# Shaping an antibody interface on a RelE/ParE toxin

The target is a RelE/ParE family toxin from a type II toxin-antitoxin system of Pseudomonadota. The site is a mostly helical surface beside a short strand, mixing hydrophobic and charged side chains. The binder is an antibody Fv, numbered sequentially along each chain. All structures and outcomes here are computed, and none is measured.

Target sequence: MRLVISPMAEQDIEEIGDYIALDNPARALSFIEELYQQCRRIGETPKLYRRRDELGKGVRGCPYGRYLIVFSNKQDEARIERVLHMARDPGPHFAE

Starting design: VH: EVQLVESGGGLVQPGGSLRLSCAASGFPFSNYNMNWVRQAPGKGLEWVGQIRTKANSYTTHYAESVKGRFTISRDDSKNSLYLQMNSLKTEDTAVYYCARTAWIGMVMAYWGQGTTVTVSS VL: DIVMTQTPLSLSVTPGQPASISCKSSQSLLNSNGFTRLNWVLQKPGQSPQRLIYEVTILNSGVPDRFSGSGSGTDFTLKISRVEAEDVGVYYCMQNLSLSTFGQGTKLEIK

Co-folded model of the target and the binder:
Amino acid sequence: MRLVISPMAEQDIEEIGDYIALDNPARALSFIEELYQQCRRIGETPKLYRRRDELGKGVRGCPYGRYLIVFSNKQDEARIERVLHMARDPGPHFAE
Amino acid sequence: EVQLVESGGGLVQPGGSLRLSCAASGFPFSNYNMNWVRQAPGKGLEWVGQIRTKANSYTTHYAESVKGRFTISRDDSKNSLYLQMNSLKTEDTAVYYCARTAWIGMVMAYWGQGTTVTVSS
Amino acid sequence: DIVMTQTPLSLSVTPGQPASISCKSSQSLLNSNGFTRLNWVLQKPGQSPQRLIYEVTILNSGVPDRFSGSGSGTDFTLKISRVEAEDVGVYYCMQNLSLSTFGQGTKLEIK
Repeated sequence: MRLVISPMAEQDIEEIGDYIALDNPARALSFIEELYQQCRRIGETPKLYRRRDELGKGVRGCPYGRYLIVFSNKQDEARIERVLHMARDPGPHFAE
Repeated sequence: EVQLVESGGGLVQPGGSLRLSCAASGFPFSNYNMNWVRQAPGKGLEWVGQIRTKANSYTTHYAESVKGRFTISRDDSKNSLYLQMNSLKTEDTAVYYCARTAWIGMVMAYWGQGTTVTVSS
Repeated sequence: DIVMTQTPLSLSVTPGQPASISCKSSQSLLNSNGFTRLNWVLQKPGQSPQRLIYEVTILNSGVPDRFSGSGSGTDFTLKISRVEAEDVGVYYCMQNLSLSTFGQGTKLEIK
């Protein structure tokens, strides 16, 4: 299965790395490596992950840490569309 | 957006010295390993060296062809990367690019436009 | 130092035909964390280099899907399923396992 990371997902990943590196540069590197490995696993078995049609037509989601990897799958390609921070506090809901 | 702008290129005699600068903007410069890559006229790309971040003690590494003659440094407060070139040879004539790594893959993903260094009598 | 060897050094291709570029490294590019540190860089005429493919197979954003990368260990291949006029330039493989080194480059031209 071909793995493609979209321009928006690349920017999301760069921002995550930058954010973690403010306090822990070694962890920023290790977390980005973990995230990429999860993206590779998605590419191997994309249908194991739950549909998230509310986030976009034909997308699925894979939680990883405090982030949600949003991807689409066509034929022989898994495309990582976004990597989004998930809110867990009682503030405004993001699912509207 | 990531922007990298090289400067300081010019004409210099063999044995001379020159200092190149790379001004960075659009990203937190201090978080990233930075590289110099050169390209002699009509030739391929040659990695010159790398400087790592403060978290990695600003460690530097050089290609064998420039080791002992070139020094890479950075000033994180000025978002600037430098290449000090000493004992220049005619084979150092090239376009010099600075390049930033990306977090994913740790690969040089963002390149400047280059600055030209000519070493000739 | 890890030596990167590309073949061929020059290609002349009829538009619409496939192209294939081989890259061999002097040692395995697989790191201890399971990443294979092989990348492809394209330099179009008169332009700065640009990332094309990283981690063997992942296309940089904006790269057409007629490009593909493959390989493992020490043997790697870049393929273009149907060459177009915009594909002209010099293609470099590059390792970033230990420092960085480039292959010699493969110049792609249109017949």

## Heavy CDR3 and the surrounding loops

Problem: What does heavy W103R/I104Y, in CDR3, do to the starting design?

Solution: It is predicted to be deleterious. Heavy W103 lies against target E14, G17, A21, A28, L29 and I32 and hydrogen-bonds to D18, while heavy I104 meets target I13 and Y36. The mutant cannot be placed reliably, perhaps because arginine suits this largely nonpolar patch poorly.

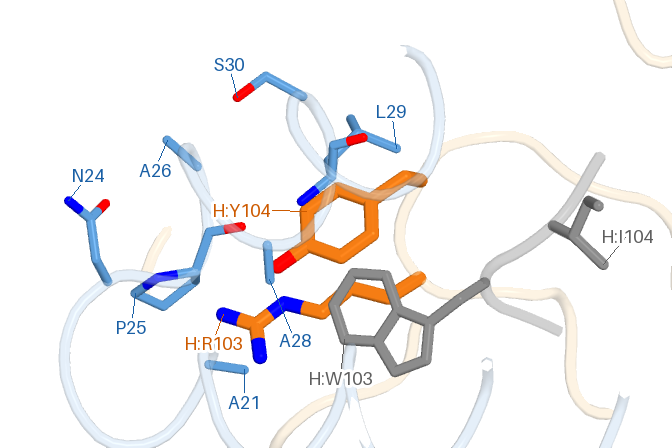
Heavy W103R/I104Y overlaid on the earlier pose, with old side chains gray, new ones orange and target residues, including A21, A28 and L29, blue. These views use one predicted model apiece and draw its polar contacts as dashes; the description keeps to bonds found in a majority of the models.

Problem: How does heavy I104V fare with N33D in light CDR1?

Solution: The pair is predicted to be neutral and is not kept. Valine retains target I13 and Y36 and adds E10 and E14. Light D33 trades a hydrogen bond to target E33 for an encounter between like charges, so gains and losses may cancel.

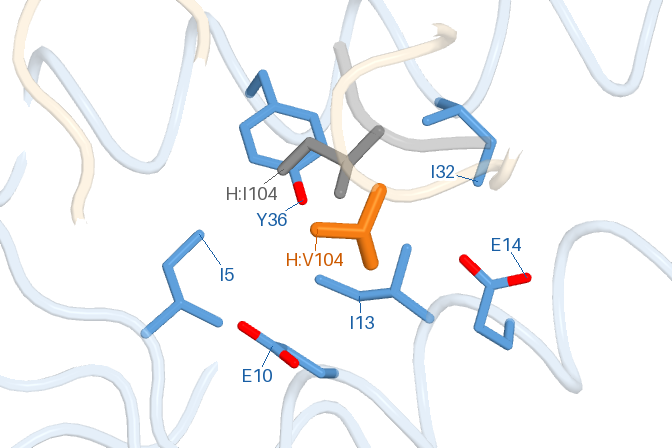
Heavy I104V with target E10, I13, E14 and Y36.

Problem: What follows from heavy A102N/W103M?

Solution: Predicted binding is weaker, with no dependable pose. Heavy A102 only grazes target E14, so losing the broad tryptophan ring is the likelier cause, though neither mutation is tested alone.

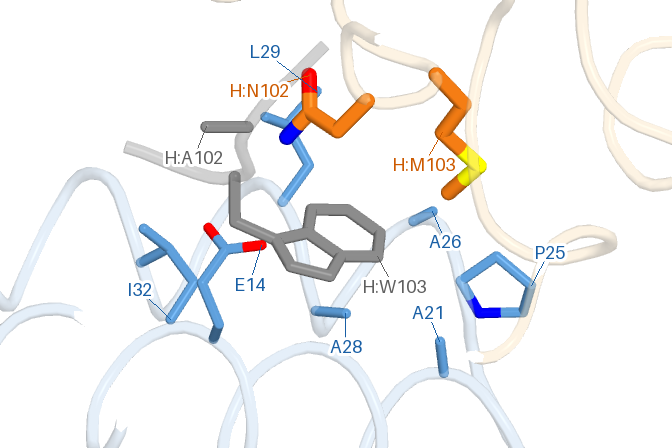
Heavy A102N/W103M overlaid on the earlier pose, near target E14, A21 and L29.

Problem: What about heavy M106V with S61A in light CDR2?

Solution: This mutant comes out behind in the prediction. Originally heavy M106 rests on target L29 and light S61 on target P7. The new geometry is uncertain, but valine may lack methionine's reach.

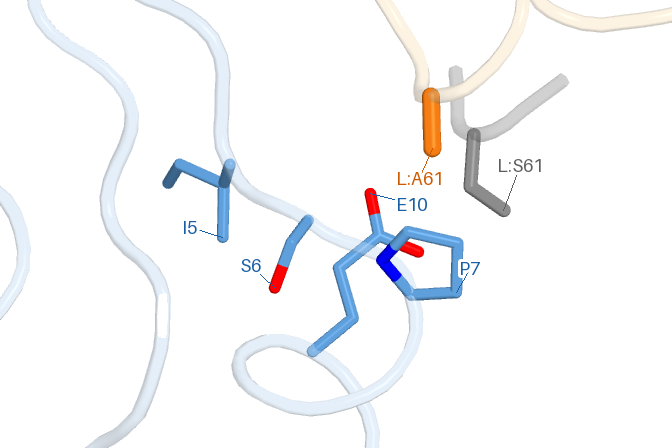
Light S61A with target P7 and E10.

Problem: How does heavy Y32M/W103R, spanning CDR1 and CDR3, compare?

Solution: It is predicted to destabilize the complex, and its placement is unresolved. Both original rings hydrogen-bond to target D18, so replacing them plausibly costs polar anchoring as well as packing.

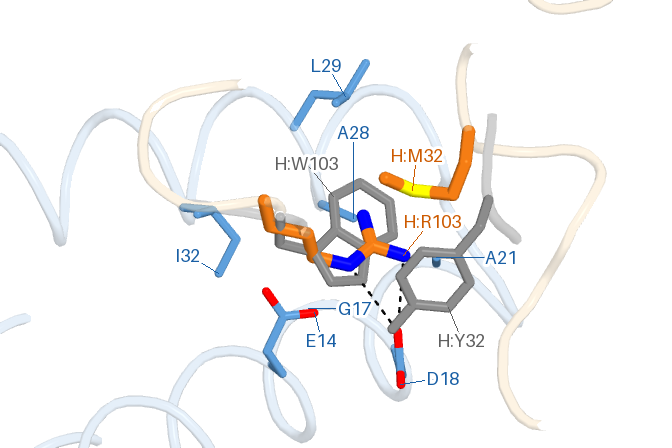
Heavy Y32M/W103R with target E14, D18 and L29.

Problem: And if heavy W103R accompanies light N33G?

Solution: Predicted binding is again weaker, without a trustworthy pose. Glycine lacks the amide through which light N33 bonds to target E33. Every mutant lacking heavy W103 has lost ground, suggesting that the ring matters.

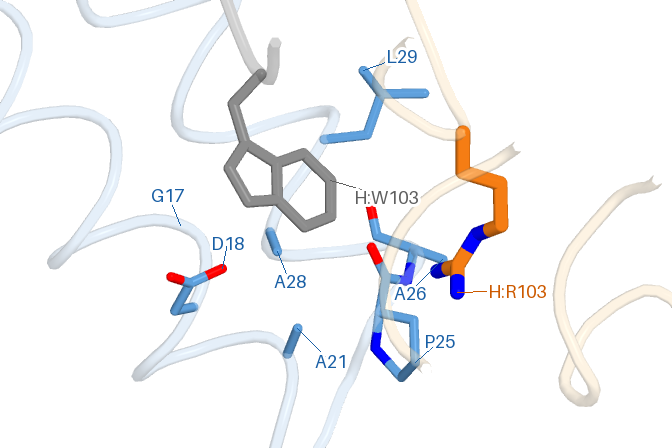
Heavy W103R overlaid on the earlier pose, near target D18, A21 and L29.

Problem: What happens with P28S in heavy CDR1 plus light S61D?

Solution: The combination is predicted to be deleterious. It replaces residues that touch target D18 and P7, respectively. Aspartate might be repelled by nearby target E10, but the structure is too uncertain to tell.

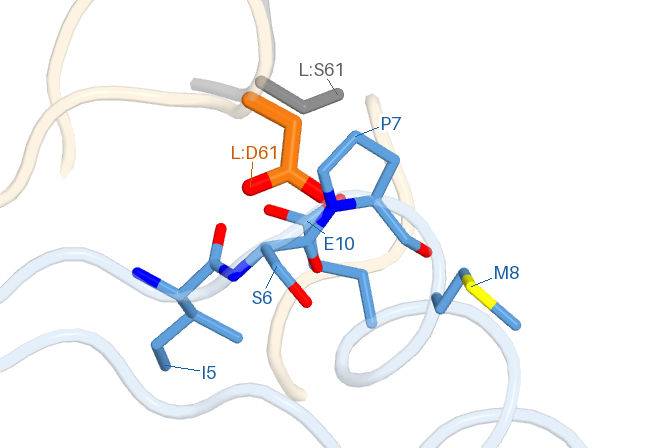
Light S61D overlaid on the earlier pose, near target P7 and E10.

Problem: Where does heavy I104Y/M106S land?

Solution: It comes out behind in the prediction, with no settled arrangement. Tyrosine may crowd the space by target I13 and Y36, while serine may fall short of target L29.

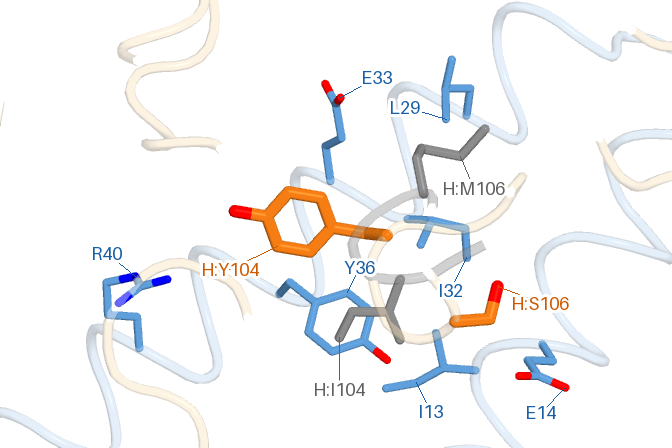
Heavy I104Y/M106S with target I13, L29 and Y36.

Problem: What is the effect of heavy A102Y with I58V in light CDR2?

Solution: Predicted binding is weaker. Tyrosine adds bulk near target E14, and valine trims a side chain that leans on target L3 and Y36. No reliable contacts show which matters.

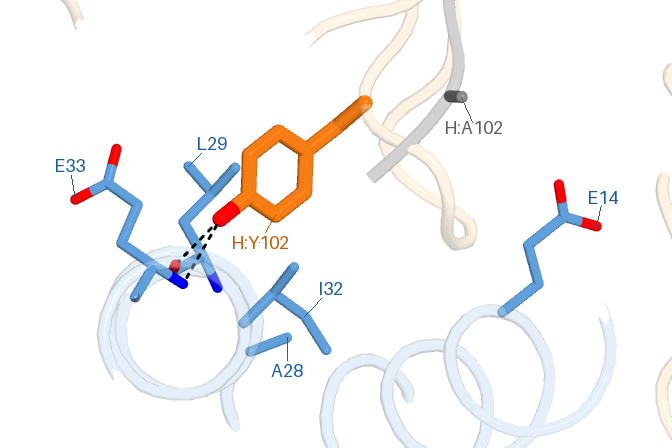
Heavy A102Y with target E14, L29 and I32.

Problem: How does heavy I104L do alongside F35H in light CDR1?

Solution: Together they are predicted to destabilize the complex, leaving its geometry unclear. Light F35 covers target E33, Y36 and Q37, which the more polar histidine may do less well. Leucine's different branching could also fit poorly against target I13 and Y36.

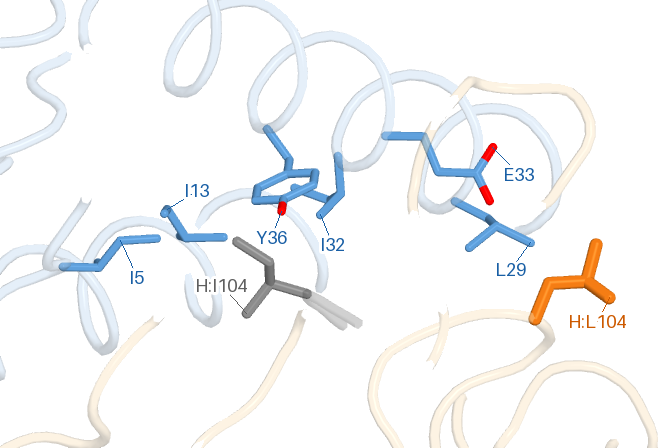
Heavy I104L overlaid on the earlier pose, near target I13, I32 and Y36.

Problem: What do heavy A102G and light CDR3's S98G bring?

Solution: They are predicted to be deleterious, and no clear pose emerges. Contacts explain little, since heavy A102 merely brushes target E14 and light S98 has no lasting partner. Glycines may make the loops too flexible.

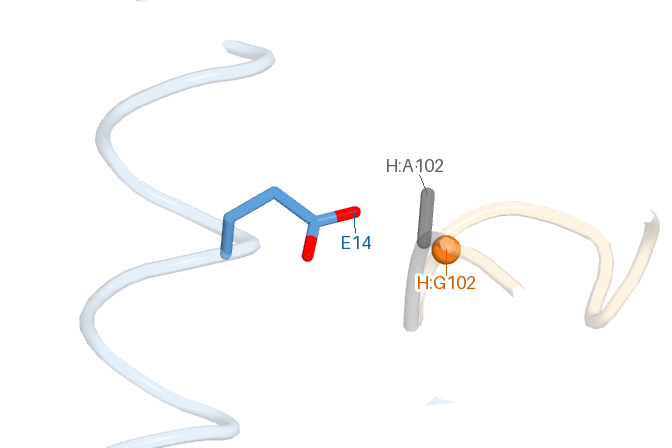
Heavy A102G with target E14.

Problem: What comes of heavy G105L with N31S in light CDR1?

Solution: Predicted binding is much stronger, making this the best design so far. Neither original residue steadily touches the target, but heavy L105 now sits against target Y36. Light E55 gains a hydrogen bond to that tyrosine, although light I58 loses touch with it. Because light S31 makes no steady contact, leucine's added hydrophobic surface is the likelier explanation, but it is not isolated.

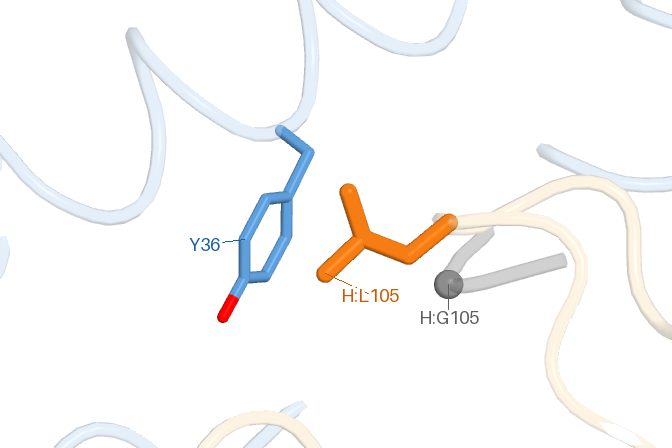
Heavy G105L with target Y36.

## Light CDR2 and heavy CDR3

Problem: On this new background, what does heavy M106Q with light N60H do?

Solution: The pair is predicted to be beneficial, and both mutations are carried forward. Glutamine, similar in length to methionine, still rests on target L29. Light H60 hydrogen-bonds to target E10, where asparagine had no steady partner. That glutamate also gains a backbone bond from light S61 but loses its salt bridge to light R51. This rearrangement may explain the gain, though either mutation could contribute.

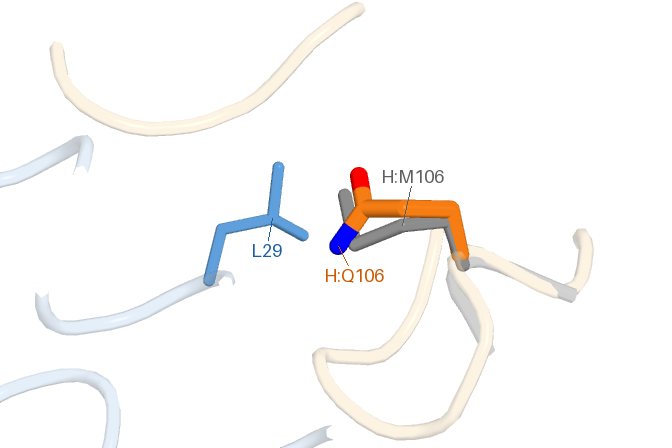
Heavy M106Q with target L29.

Problem: How does light E55W/L59E compare with the best design so far?

Solution: It comes out far behind in the prediction. Tryptophan still touches target Y36 and R40, but gives up glutamate's hydrogen bond to the former and salt bridge to the latter. Light E59 forms a salt bridge with target R2, which leucine only skimmed, yet this apparently cannot compensate.

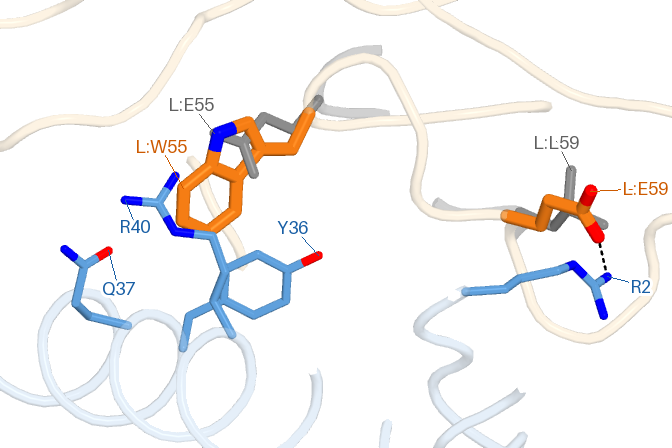
Light E55W/L59E with target R2, Y36 and R40.

Problem: What results from heavy I104Y/Q106N?

Solution: Predicted binding is much weaker. Tyrosine keeps target Y36 but loses I13, and the shorter asparagine scarcely reaches target L29. Both losses probably loosen the hydrophobic center of the interface.

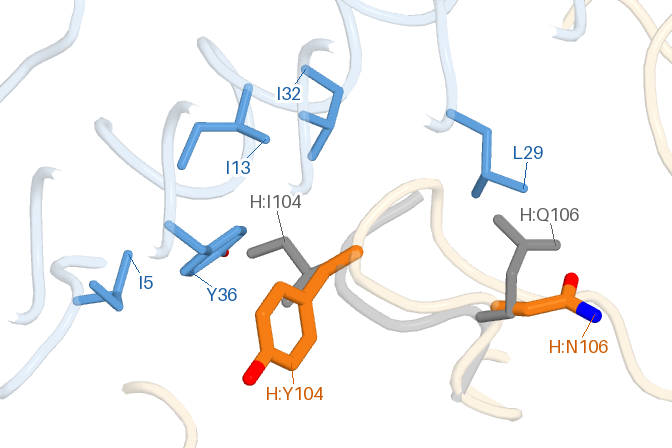
Heavy I104Y/Q106N with target I13, L29 and Y36.

## The CDR1 loops and light framework

Problem: What about heavy Y32F with the light framework mutation Y54W?

Solution: Predicted binding is essentially unchanged, so neither is kept. Heavy F32 loses the hydrogen bond and most of the packing with target D18. Light W54 exchanges a hydrogen bond to target E10 for contact with I5 and Y36, and light R51 regains its salt bridge to target E10. These effects may balance.

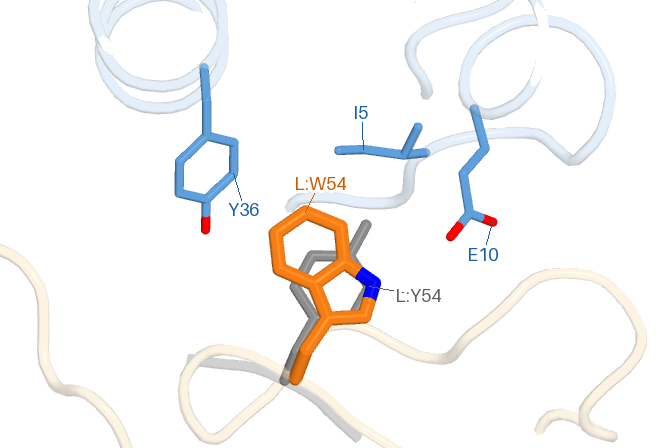
Light Y54W with target I5, E10 and Y36.

Problem: How does heavy P28N fare with light G34Y?

Solution: The mutant is predicted to be neutral and is not adopted. Heavy N28 gives up proline's contact with target D18 and only grazes L22. Light Y34 preserves glycine's hydrogen bond to target R40, presumably because it runs through the backbone.

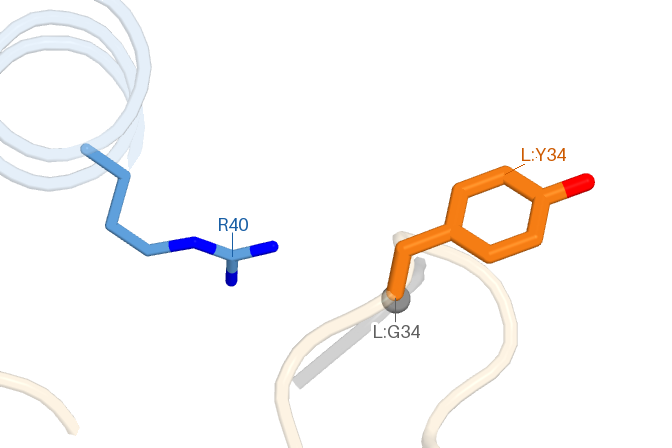
Light G34Y with target R40.

## The whole interface

The best design overall carries heavy G105L/M106Q and light N31S/N60H. Its predicted binding is much stronger than the starting design's, and its interface is modelled with confidence.

Final design: VH: EVQLVESGGGLVQPGGSLRLSCAASGFPFSNYNMNWVRQAPGKGLEWVGQIRTKANSYTTHYAESVKGRFTISRDDSKNSLYLQMNSLKTEDTAVYYCARTAWILQVMAYWGQGTTVTVSS VL: DIVMTQTPLSLSVTPGQPASISCKSSQSLLSSNGFTRLNWVLQKPGQSPQRLIYEVTILHSGVPDRFSGSGSGTDFTLKISRVEAEDVGVYYCMQNLSLSTFGQGTKLEIK

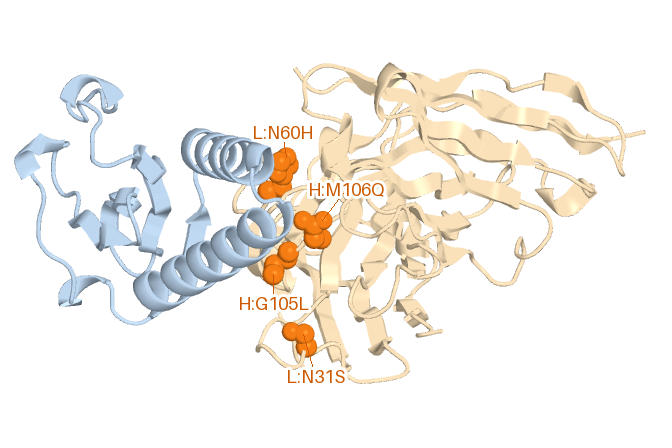
The final complex, with the target pale blue, the binder pale orange and the mutated side chains as orange spheres.

The predictions favor a hydrophobic center built on heavy CDR3: tryptophan at 103 spanning the target helices, a beta-branched isoleucine or valine at 104 against target I13 and Y36, and leucine at 105 against Y36. Heavy 106 appears to need the reach of glutamine or methionine to meet target L29.

Around this center, they favor light F35 over target Y36 and well-matched polar partners: light E55 for target Y36 and R40, and light H60 and S61 for target E10. Salt bridges from heavy R100 to target E14 and light R37 to target E33 are also present, though untested by mutation.

They disfavor replacing heavy W103 or A102, putting tyrosine at heavy 104, shortening heavy 106, and trading the charge of light E55 for bulk. Since every mutant pairs two mutations, these preferences for single positions remain inferences.